The starting design is a nanobody that rests its CDR1 and CDR3 loops against the strands and a neighbouring helix of its target, a glutaredoxin domain-containing protein from Actinomycetes. All structures and binding effects described here are computed predictions, not laboratory measurements.

Target sequence: MPDLTRTMSHRDDALRVVMWTKPGCAACARTEKLLTRHDVPVLEEDMTAEILQFAADMGFREAPVVLGVRPDGTSTWWAGLDFTRIAEFVGLARKERDHV

Starting nanobody: QVQLQESGGGLVQAGGSLRLSCAASGRTSNILTMGWFRKAPGKEREFVAAIRRSSGSTYYADSVKGRFAFSRDNAKNTVYLQMNSLKPEDTAVYYCVASLLPFFSSRLEDYAGYWGQGTQVTVSS

Predicted starting complex, target first:
């Protein structure tokens, strides 16, 4: 360790998203589609009891549960269909492509 | 970002002890879990031990329980792994990991974790 995936994500400044989803979740599908359509790197995971408990402790009651990591190393968690967070990460992905 | 500086590896005879250290620096405020994985040649990487930042709770792989002890110094953003009663099968490269997740996951730490360069531990018989 590390493996090839770690090598590709070696830049600690890389924009990335992990989202935990449930089957049949419209908000999950919509979130994933909007992010990937706009070139935000997204790793999808099946919802787990551990993530459900963590989300509940943060006051989140909806799916998806999402971790977003920004190029500056800061991060944020959100839940459900959150248009503000989606727009933020889409905007960051455009900035990365423009290489500014 | 987060930088991790590992130290304390080396060569030791079976039955001996080593203490690994990992100092974290940079943007550490979002780190929820710190701990150790190890990788031996020909084997998949293996979880060793972790500590949750918020509670200080520690947890261990079954293969090291009772022999390894995890501790931390939050003021220095440093974690320690005391390794006692070392066996040849403990031989591996040990990686410190600082994770944005509230738990360790072998798969997800490539995305949500920051990894040290590794420190070699070699236990001779």
């Amino acid at each position: 360790m590390p493996d090839l995936t770690r090598t590709m994500s070696h830049r600690d400044d890389a924009l990335r998203v992990v989202m935990w989803t449930k089957p049949g979740c419209a908000a999950c599908a919509r979130t994933e589609k909007l992010l990937t359509r706009h070139d935000v790197p997204v790793l999808e995971e099946d919802m787990t009891a551990e993530i459900l408990q963590f989300a509940a402790d943060m006051g989140f009651r909806e799916a998806p549960v999402v971790l977003g990591v920004r190029p500056d190393g800061t991060s944020t968690w959100w839940a459900g269909l959150d248009f503000t967070r989606i727009a933020e990460f889409v905007g960051l992905a455009r900035k990365e492509r423009d290489h500014v | 970002q987060v930088q991790l500086q590992e130290s304390g590896g080396g060569l030791v005879q079976a039955g001996g002890s080593l203490r690994l250290s990992c100092a974290a620096s940079g943007r550490t405020s979002n780190i929820l879990t710190m701990g150790w994985f190890r990788k031996a040649p020909g084997k998949e990487r293996e979880f060793v031990a972790a500590i949750r930042r918020s509670s200080g709770s520690t947890y261990y792989a079954d293969s090291v329980k009772g022999r390894f002890a995890f501790s931390r110094d939050n003021a220095k953003n440093t974690v320690y792994l005391q390794m006692n009663s070392l066996k040849p099968e403990d031989t591996a490269v040990y990686y410190c990991v600082a994770s944005l997740l509230p738990f360790f996951s072998s798969r997800l730490e490539d995305y949500a974790g920051y990894w040290g360069q590794g420190t070699q531990v070699t236990v001779s018989s």

Numbering is sequential along each chain, and residues belong to the nanobody unless marked as the target's. In CDR3, Leu100 lies against target Leu67 and Val69, Leu101 against target Trp20 and Trp77, and Tyr111 against target Val18 and Leu43, while Arg107 forms a salt bridge with target Glu45. Leu32, Pro102 and Phe103 meet the helix. In CDR1, Arg27 and Asn30 hydrogen-bond to target Asp72 and Ser75, respectively. Each step modifies the parent, the best design so far.

## Step 1: positions 30, 102 and 111

Changing Asn30 to Thr, Pro102 to Val and Tyr111 to Leu is predicted to diminish binding greatly. The variant cannot be placed reliably, so its contacts are unknown. Losing the rigid proline against target Phe54 and Trp77, or the aromatic ring over target Val18 and Leu43, may unsettle CDR3.

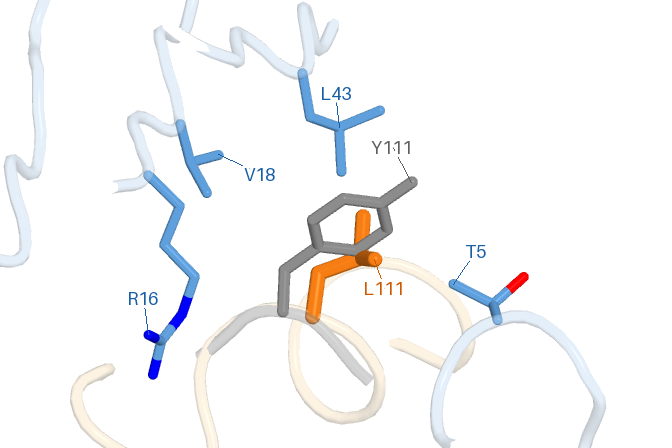
Tyr111 to Leu, overlaid on the parent's pose near target Arg16, Val18 and Leu43, with the old side chain gray, the new orange and target residues blue. Dashes in these pictures mark polar contacts in a single prediction; the discussion ignores those that don't recur across predictions.

## Step 2: positions 30 and 52

Asn30 to Asp with Arg52 to Lys is predicted to boost binding, and both are carried forward. Asp30 keeps the hydrogen bond to target Ser75 and adds another to its backbone, as suits a carboxylate with two acceptor oxygens. This is the likelier cause, since position 52 has no lasting contact.

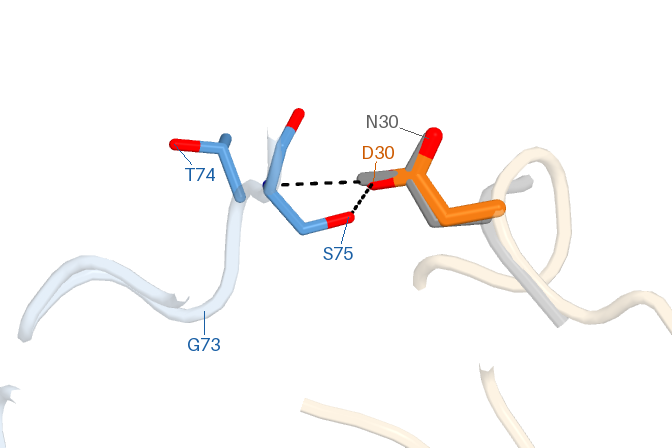
Asn30 to Asp beside target Gly73, Thr74 and Ser75.

## Step 3: positions 29, 109 and 112

Together, Ser29 to Asp, Glu109 to Val and Ala112 to Leu are predicted to boost binding, giving a new parent. Where alanine only grazes target Leu67, Leu112 nestles against both target Val18 and Leu67, probably filling hydrophobic space on the strands. Val109 just brushes target Met8, and position 29 remains free of stable contacts.

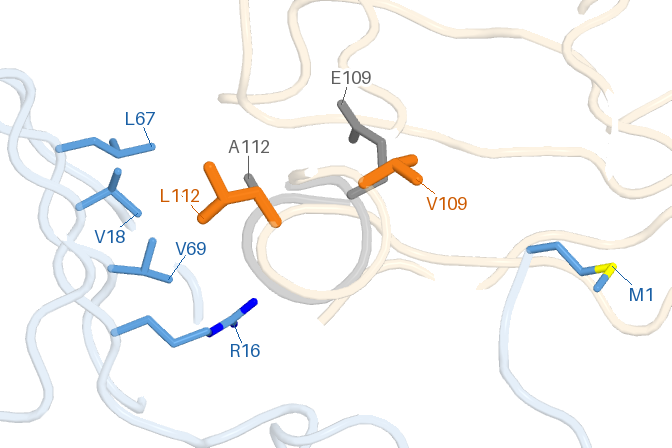
Ala112 to Leu and Glu109 to Val, with target Val18, Leu67 and Val69.

## Step 4: positions 58, 100 and 111

Thr58 to Ala, Leu100 to Asp and Tyr111 to Phe are predicted to diminish binding sharply. Phe111 preserves the tyrosine's contacts and position 58 has none, which points to Asp100. It gives up target Val69 and brings a charge against hydrophobic target Leu67. It also hydrogen-bonds to target Ser75, while Asp30 loses one bond there.

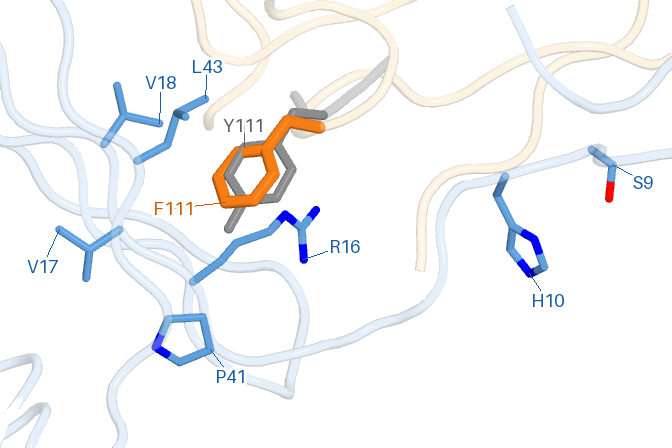
Tyr111 to Phe near target Arg16, Val18 and Leu43.

## Step 5: positions 109 and 112

With Val109 to Ile and Leu112 to Ala, binding is predicted to diminish. Ile109 forfeits only a faint touch on target Met8, whereas Ala112 leaves target Val18 and scarcely reaches target Leu67. Hydrophobic bulk at 112 again appears useful.

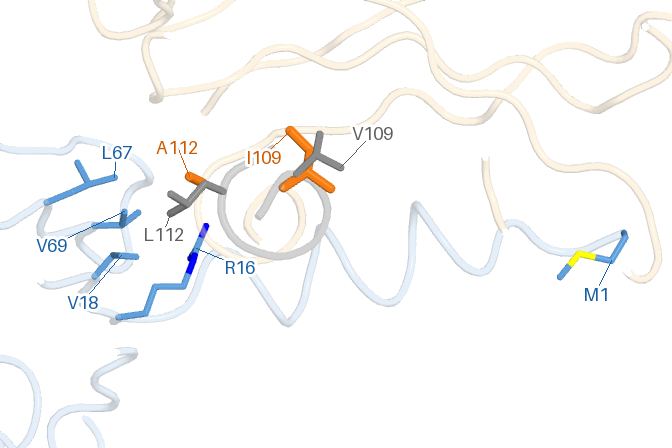
Leu112 to Ala and Val109 to Ile, with target Val18 and Leu67.

## Step 6: positions 31, 103 and 106

Ile31 to Val, Phe103 to Tyr and Ser106 to Thr leave predicted binding essentially unchanged, so the parent stays. Either ring at 103 lies against target Glu50 and Ile51, suggesting room for a hydroxyl. Positions 31 and 106 do not engage the target.

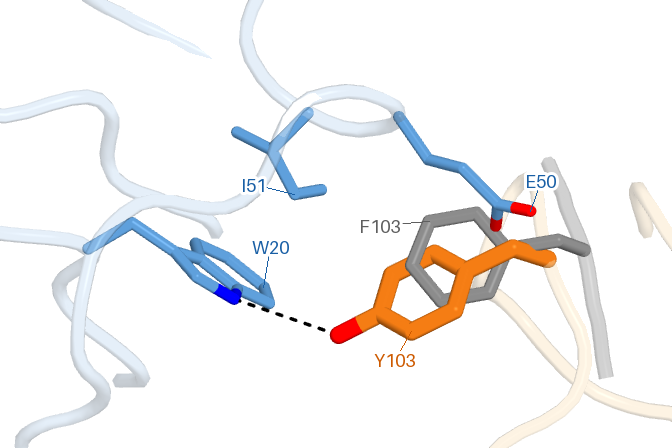
Phe103 to Tyr beside target Trp20, Glu50 and Ile51.

## Step 7: positions 32, 109 and 112

Combining Leu32 to Ile, Val109 to Glu and Leu112 to Ala is predicted to diminish binding severely. Packing from 112 onto target Val18 and Leu67 largely disappears, while Ile32 still meets target Phe54. The larger loss than in step 5 may reflect branching at 32 or charge at 109; the contacts do not distinguish these.

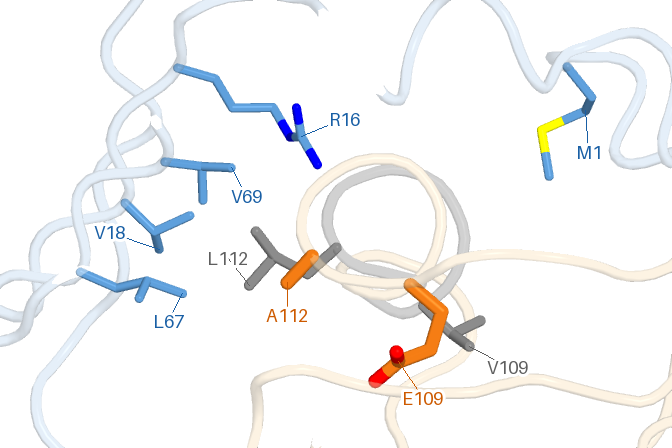
Leu112 to Ala and Val109 to Glu, with target Val18 and Leu67.

## Step 8: positions 103, 110 and 114

The replacements Phe103 to Trp, Asp110 to Leu and Tyr114 to Lys are predicted to diminish binding. The larger ring additionally reaches target Trp20 and Phe54, but the nanobody shifts and Asp30 loses both bonds to target Ser75. Position 110 also loses its backbone hydrogen bond to target His10, and Lys114 approaches target Arg16, which may repel it.

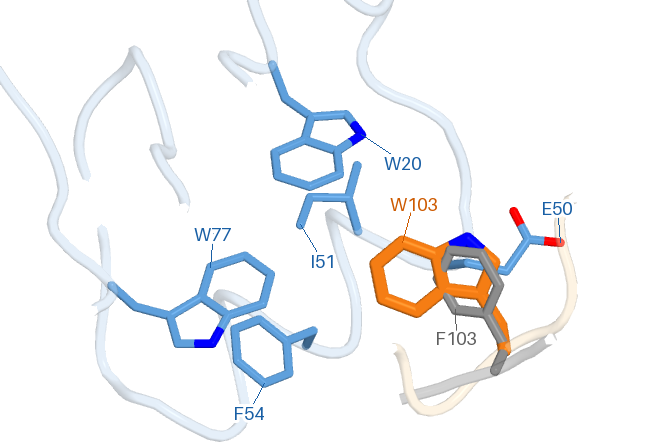
Phe103 to Trp among target Trp20, Glu50, Ile51 and Phe54.

## Step 9: positions 30, 101 and 108

Asp30 to Tyr, Leu101 to Lys and Leu108 to Met are predicted to diminish binding greatly, and no dependable pose emerges. In the parent, these positions meet target Ser75, the target's Trp20 and Trp77, and target Glu45, respectively. Removing the carboxylate and burying a charge in place of Leu101 are both plausible costs.

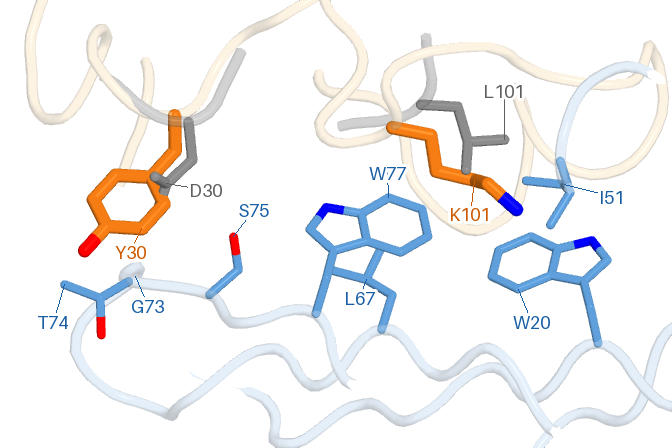
Asp30 to Tyr and Leu101 to Lys, overlaid on the parent's pose near target Trp20, Ser75 and Trp77.

## Step 10: positions 30, 100 and 114

After Asp30 to Leu, Leu100 to His and Tyr114 to Lys, predicted binding diminishes steeply. Leu30 rests on target Thr74 and cannot reproduce the bonds to target Ser75. His100 bonds to that serine while still touching target Val69, and Lys114 pairs with target Asp12. These gains apparently fall short, with Arg27, Leu32 and Leu101 also losing contacts.

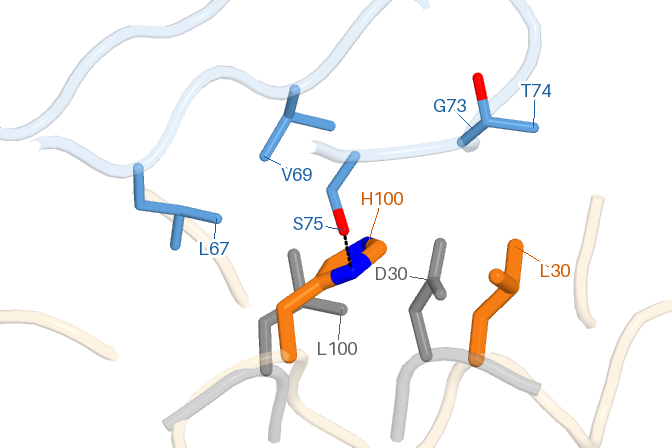
Leu100 to His and Asp30 to Leu near target Val69, Thr74 and Ser75.

## Step 11: positions 30, 107 and 114

Changing Asp30 to Pro, Arg107 to Lys and Tyr114 to Asp is predicted to diminish binding strongly. Lys107 maintains the salt bridge to target Glu45, so the other replacements seem more responsible. Proline loses the hydrogen bonds to target Ser75, and Asp114 trades a light touch on target Arg16 for a place near the like-charged target Asp12.

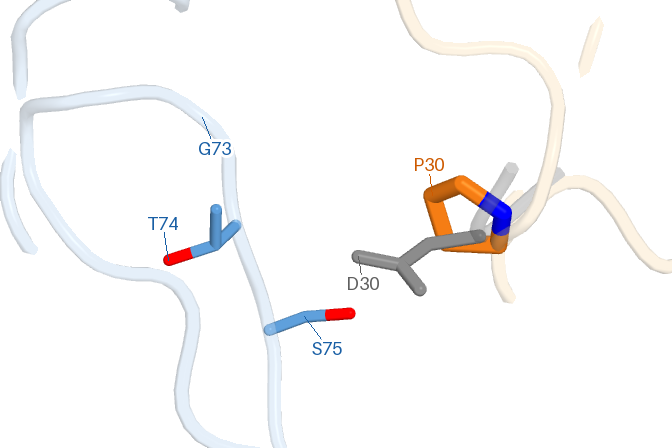
Asp30 to Pro beside target Gly73, Thr74 and Ser75.

## Step 12: positions 27, 30 and 111

Arg27 to Leu, Asp30 to Leu and Tyr111 to Gln are jointly predicted to diminish binding by a wide margin. The leucines exchange hydrogen bonds to target Asp72 and Ser75 for purely nonpolar contact, probably a poor match for this polar edge. Gln111 retains the backbone bond to target Arg16 but no longer covers target Val18 and Leu43.

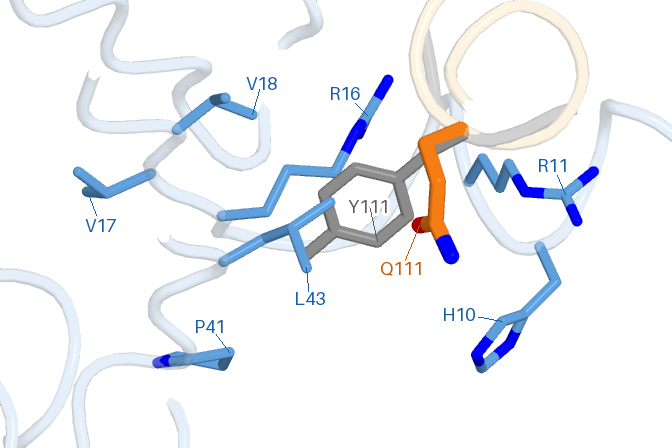
Tyr111 to Gln near target Arg16, Val18 and Leu43.

## Step 13: positions 32 and 101

Leu32 to Ile with Leu101 to Phe is predicted to diminish binding sharply. Ile32 stays on target Phe54, while Phe101 keeps target Trp77 but loses target Trp20. Pro102, Tyr111 and Leu112 also shed contacts, suggesting that the ring displaces CDR3. Ile32 may share the blame, since it also accompanies the large loss in step 7.

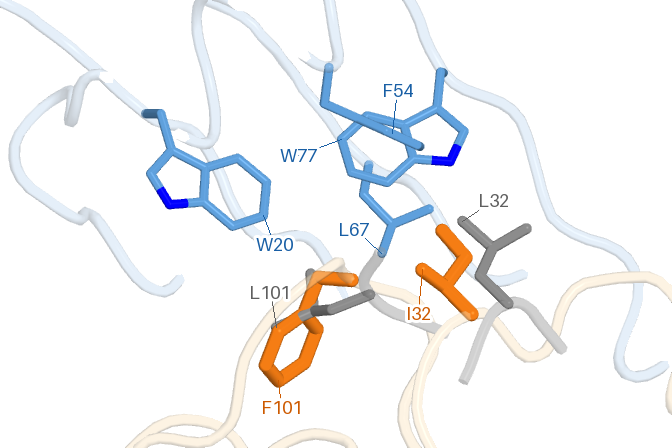
Leu101 to Phe and Leu32 to Ile, with target Trp20, Phe54 and Trp77.

## Step 14: positions 33, 103 and 104

Thr33 to Ser, Phe103 to Tyr and Phe104 to Ile are predicted to boost binding, and all pass into the parent. Tyr103 keeps the contacts with target Glu50 and Ile51, and positions 33 and 104 make no steady ones, so direct contacts do not explain the gain. A new backbone hydrogen bond from Gly113 to target His10 hints at a loop adjustment.

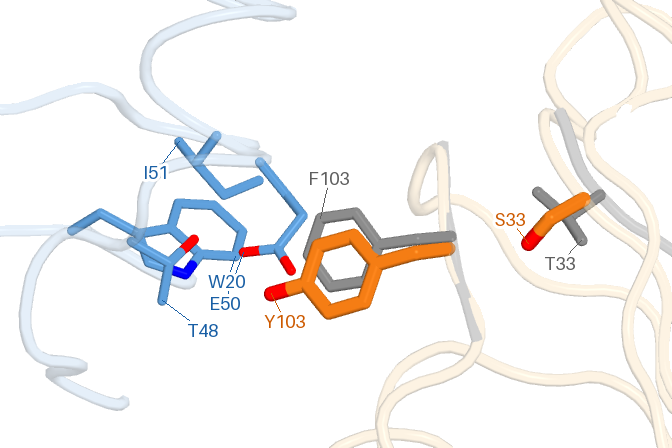
Phe103 to Tyr and Thr33 to Ser, with target Trp20, Glu50 and Ile51.

## Step 15: positions 30, 100 and 112

With Asp30 to Ser, Leu100 to Glu and Leu112 to Phe, binding is predicted to diminish. Glu100 gains a salt bridge to target Arg16, and Phe112 spreads further across the strands. However, the nanobody moves, Ser30 lacks the bonds to target Ser75, and Leu101 leaves target Trp77, losses that seem to outweigh the gains.

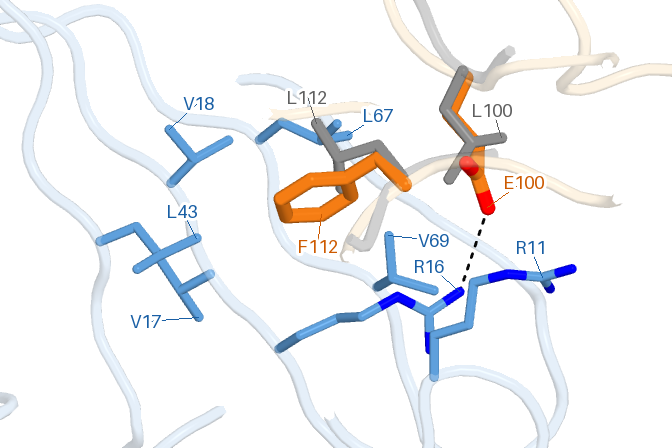
Leu112 to Phe and Leu100 to Glu near target Arg16, Val18, Leu67 and Val69.

## Step 16: positions 29, 99 and 103

Asp29 to Ser, Ser99 to Asp and Tyr103 to Phe are predicted to diminish binding. The contacts offer no clear reason: positions 29 and 99 hold none before or after, and Phe103 meets target Glu50 and Ile51 just as tyrosine does.

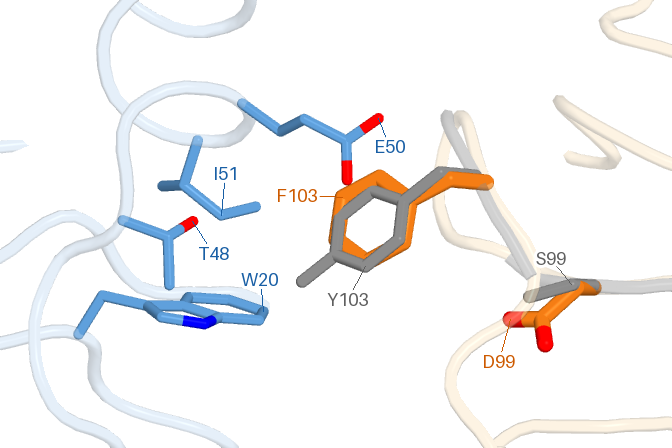
Tyr103 to Phe and Ser99 to Asp, with target Trp20, Glu50 and Ile51.

## Step 17: positions 30, 111 and 112

Combining Asp30 to Ser, Tyr111 to Arg and Leu112 to Phe leaves predicted binding about level, and the parent is retained. Ser30 loses the bonds to target Ser75, and Arg111 keeps only its backbone bond to target Arg16. Phe112 may compensate by extending onto target Arg16, Val17 and Val69, as may a new hydrogen bond from Tyr103 to target Trp20.

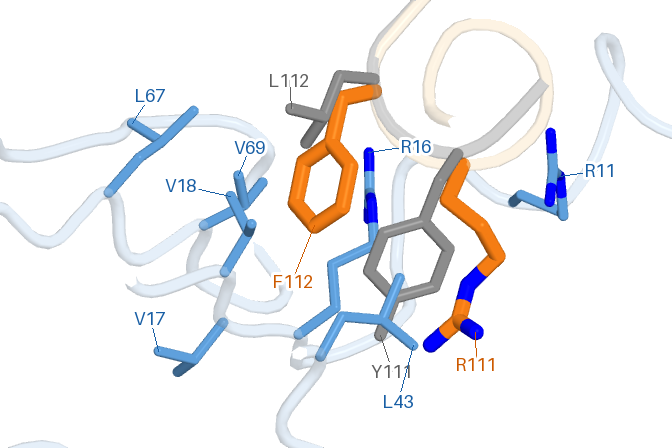
Tyr111 to Arg and Leu112 to Phe near target Arg16, Val18, Leu43 and Leu67.

## The resulting design and the target's preferences

The best design is that of step 14, which also carries the replacements from steps 2 and 3. Its interface is modelled with confidence, and it is predicted to bind far better than the starting nanobody.

Final sequence: QVQLQESGGGLVQAGGSLRLSCAASGRTDDILSMGWFRKAPGKEREFVAAIKRSSGSTYYADSVKGRFAFSRDNAKNTVYLQMNSLKPEDTAVYYCVASLLPYISSRLVDYLGYWGQGTQVTVSS

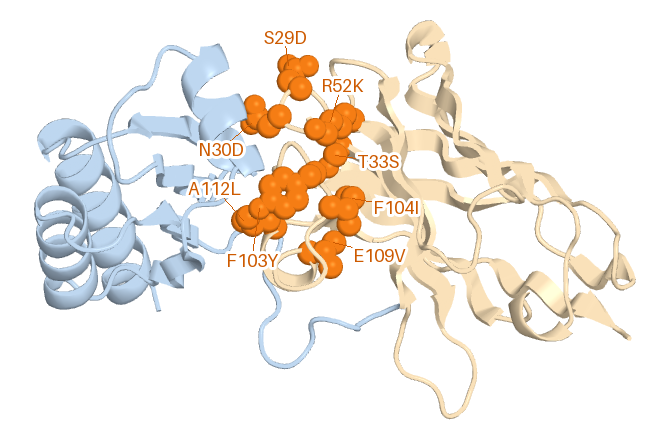
The final complex, with the target pale blue, the nanobody pale orange and side chains that differ from the start as orange spheres.

The predictions favor a hydrophobic CDR3 spread over the target's strands: Leu100 on target Val69, Leu101 on target Trp20 and Trp77, an aromatic ring at 111 over target Val18 and Leu43, and leucine, or perhaps phenylalanine, at 112 on target Val18 and Leu67. At the helix, they favor Leu32 and Pro102 against target Phe54, with Tyr103 on target Glu50 and Ile51. Polar anchors surround this core, notably Asp30 on target Ser75, Arg27 on the backbone of target Asp72, and a positive charge at 107 facing target Glu45.

They argue against polar or charged residues at 100, lysine or phenylalanine at 101, isoleucine at 32, alanine at 112, nonpolar or bulky residues at 30, and either charge at 114. Because the replacements come in groups, these single-position preferences remain inferences. Broadly, added contacts tend to improve predicted binding when the existing core and anchors stay in place.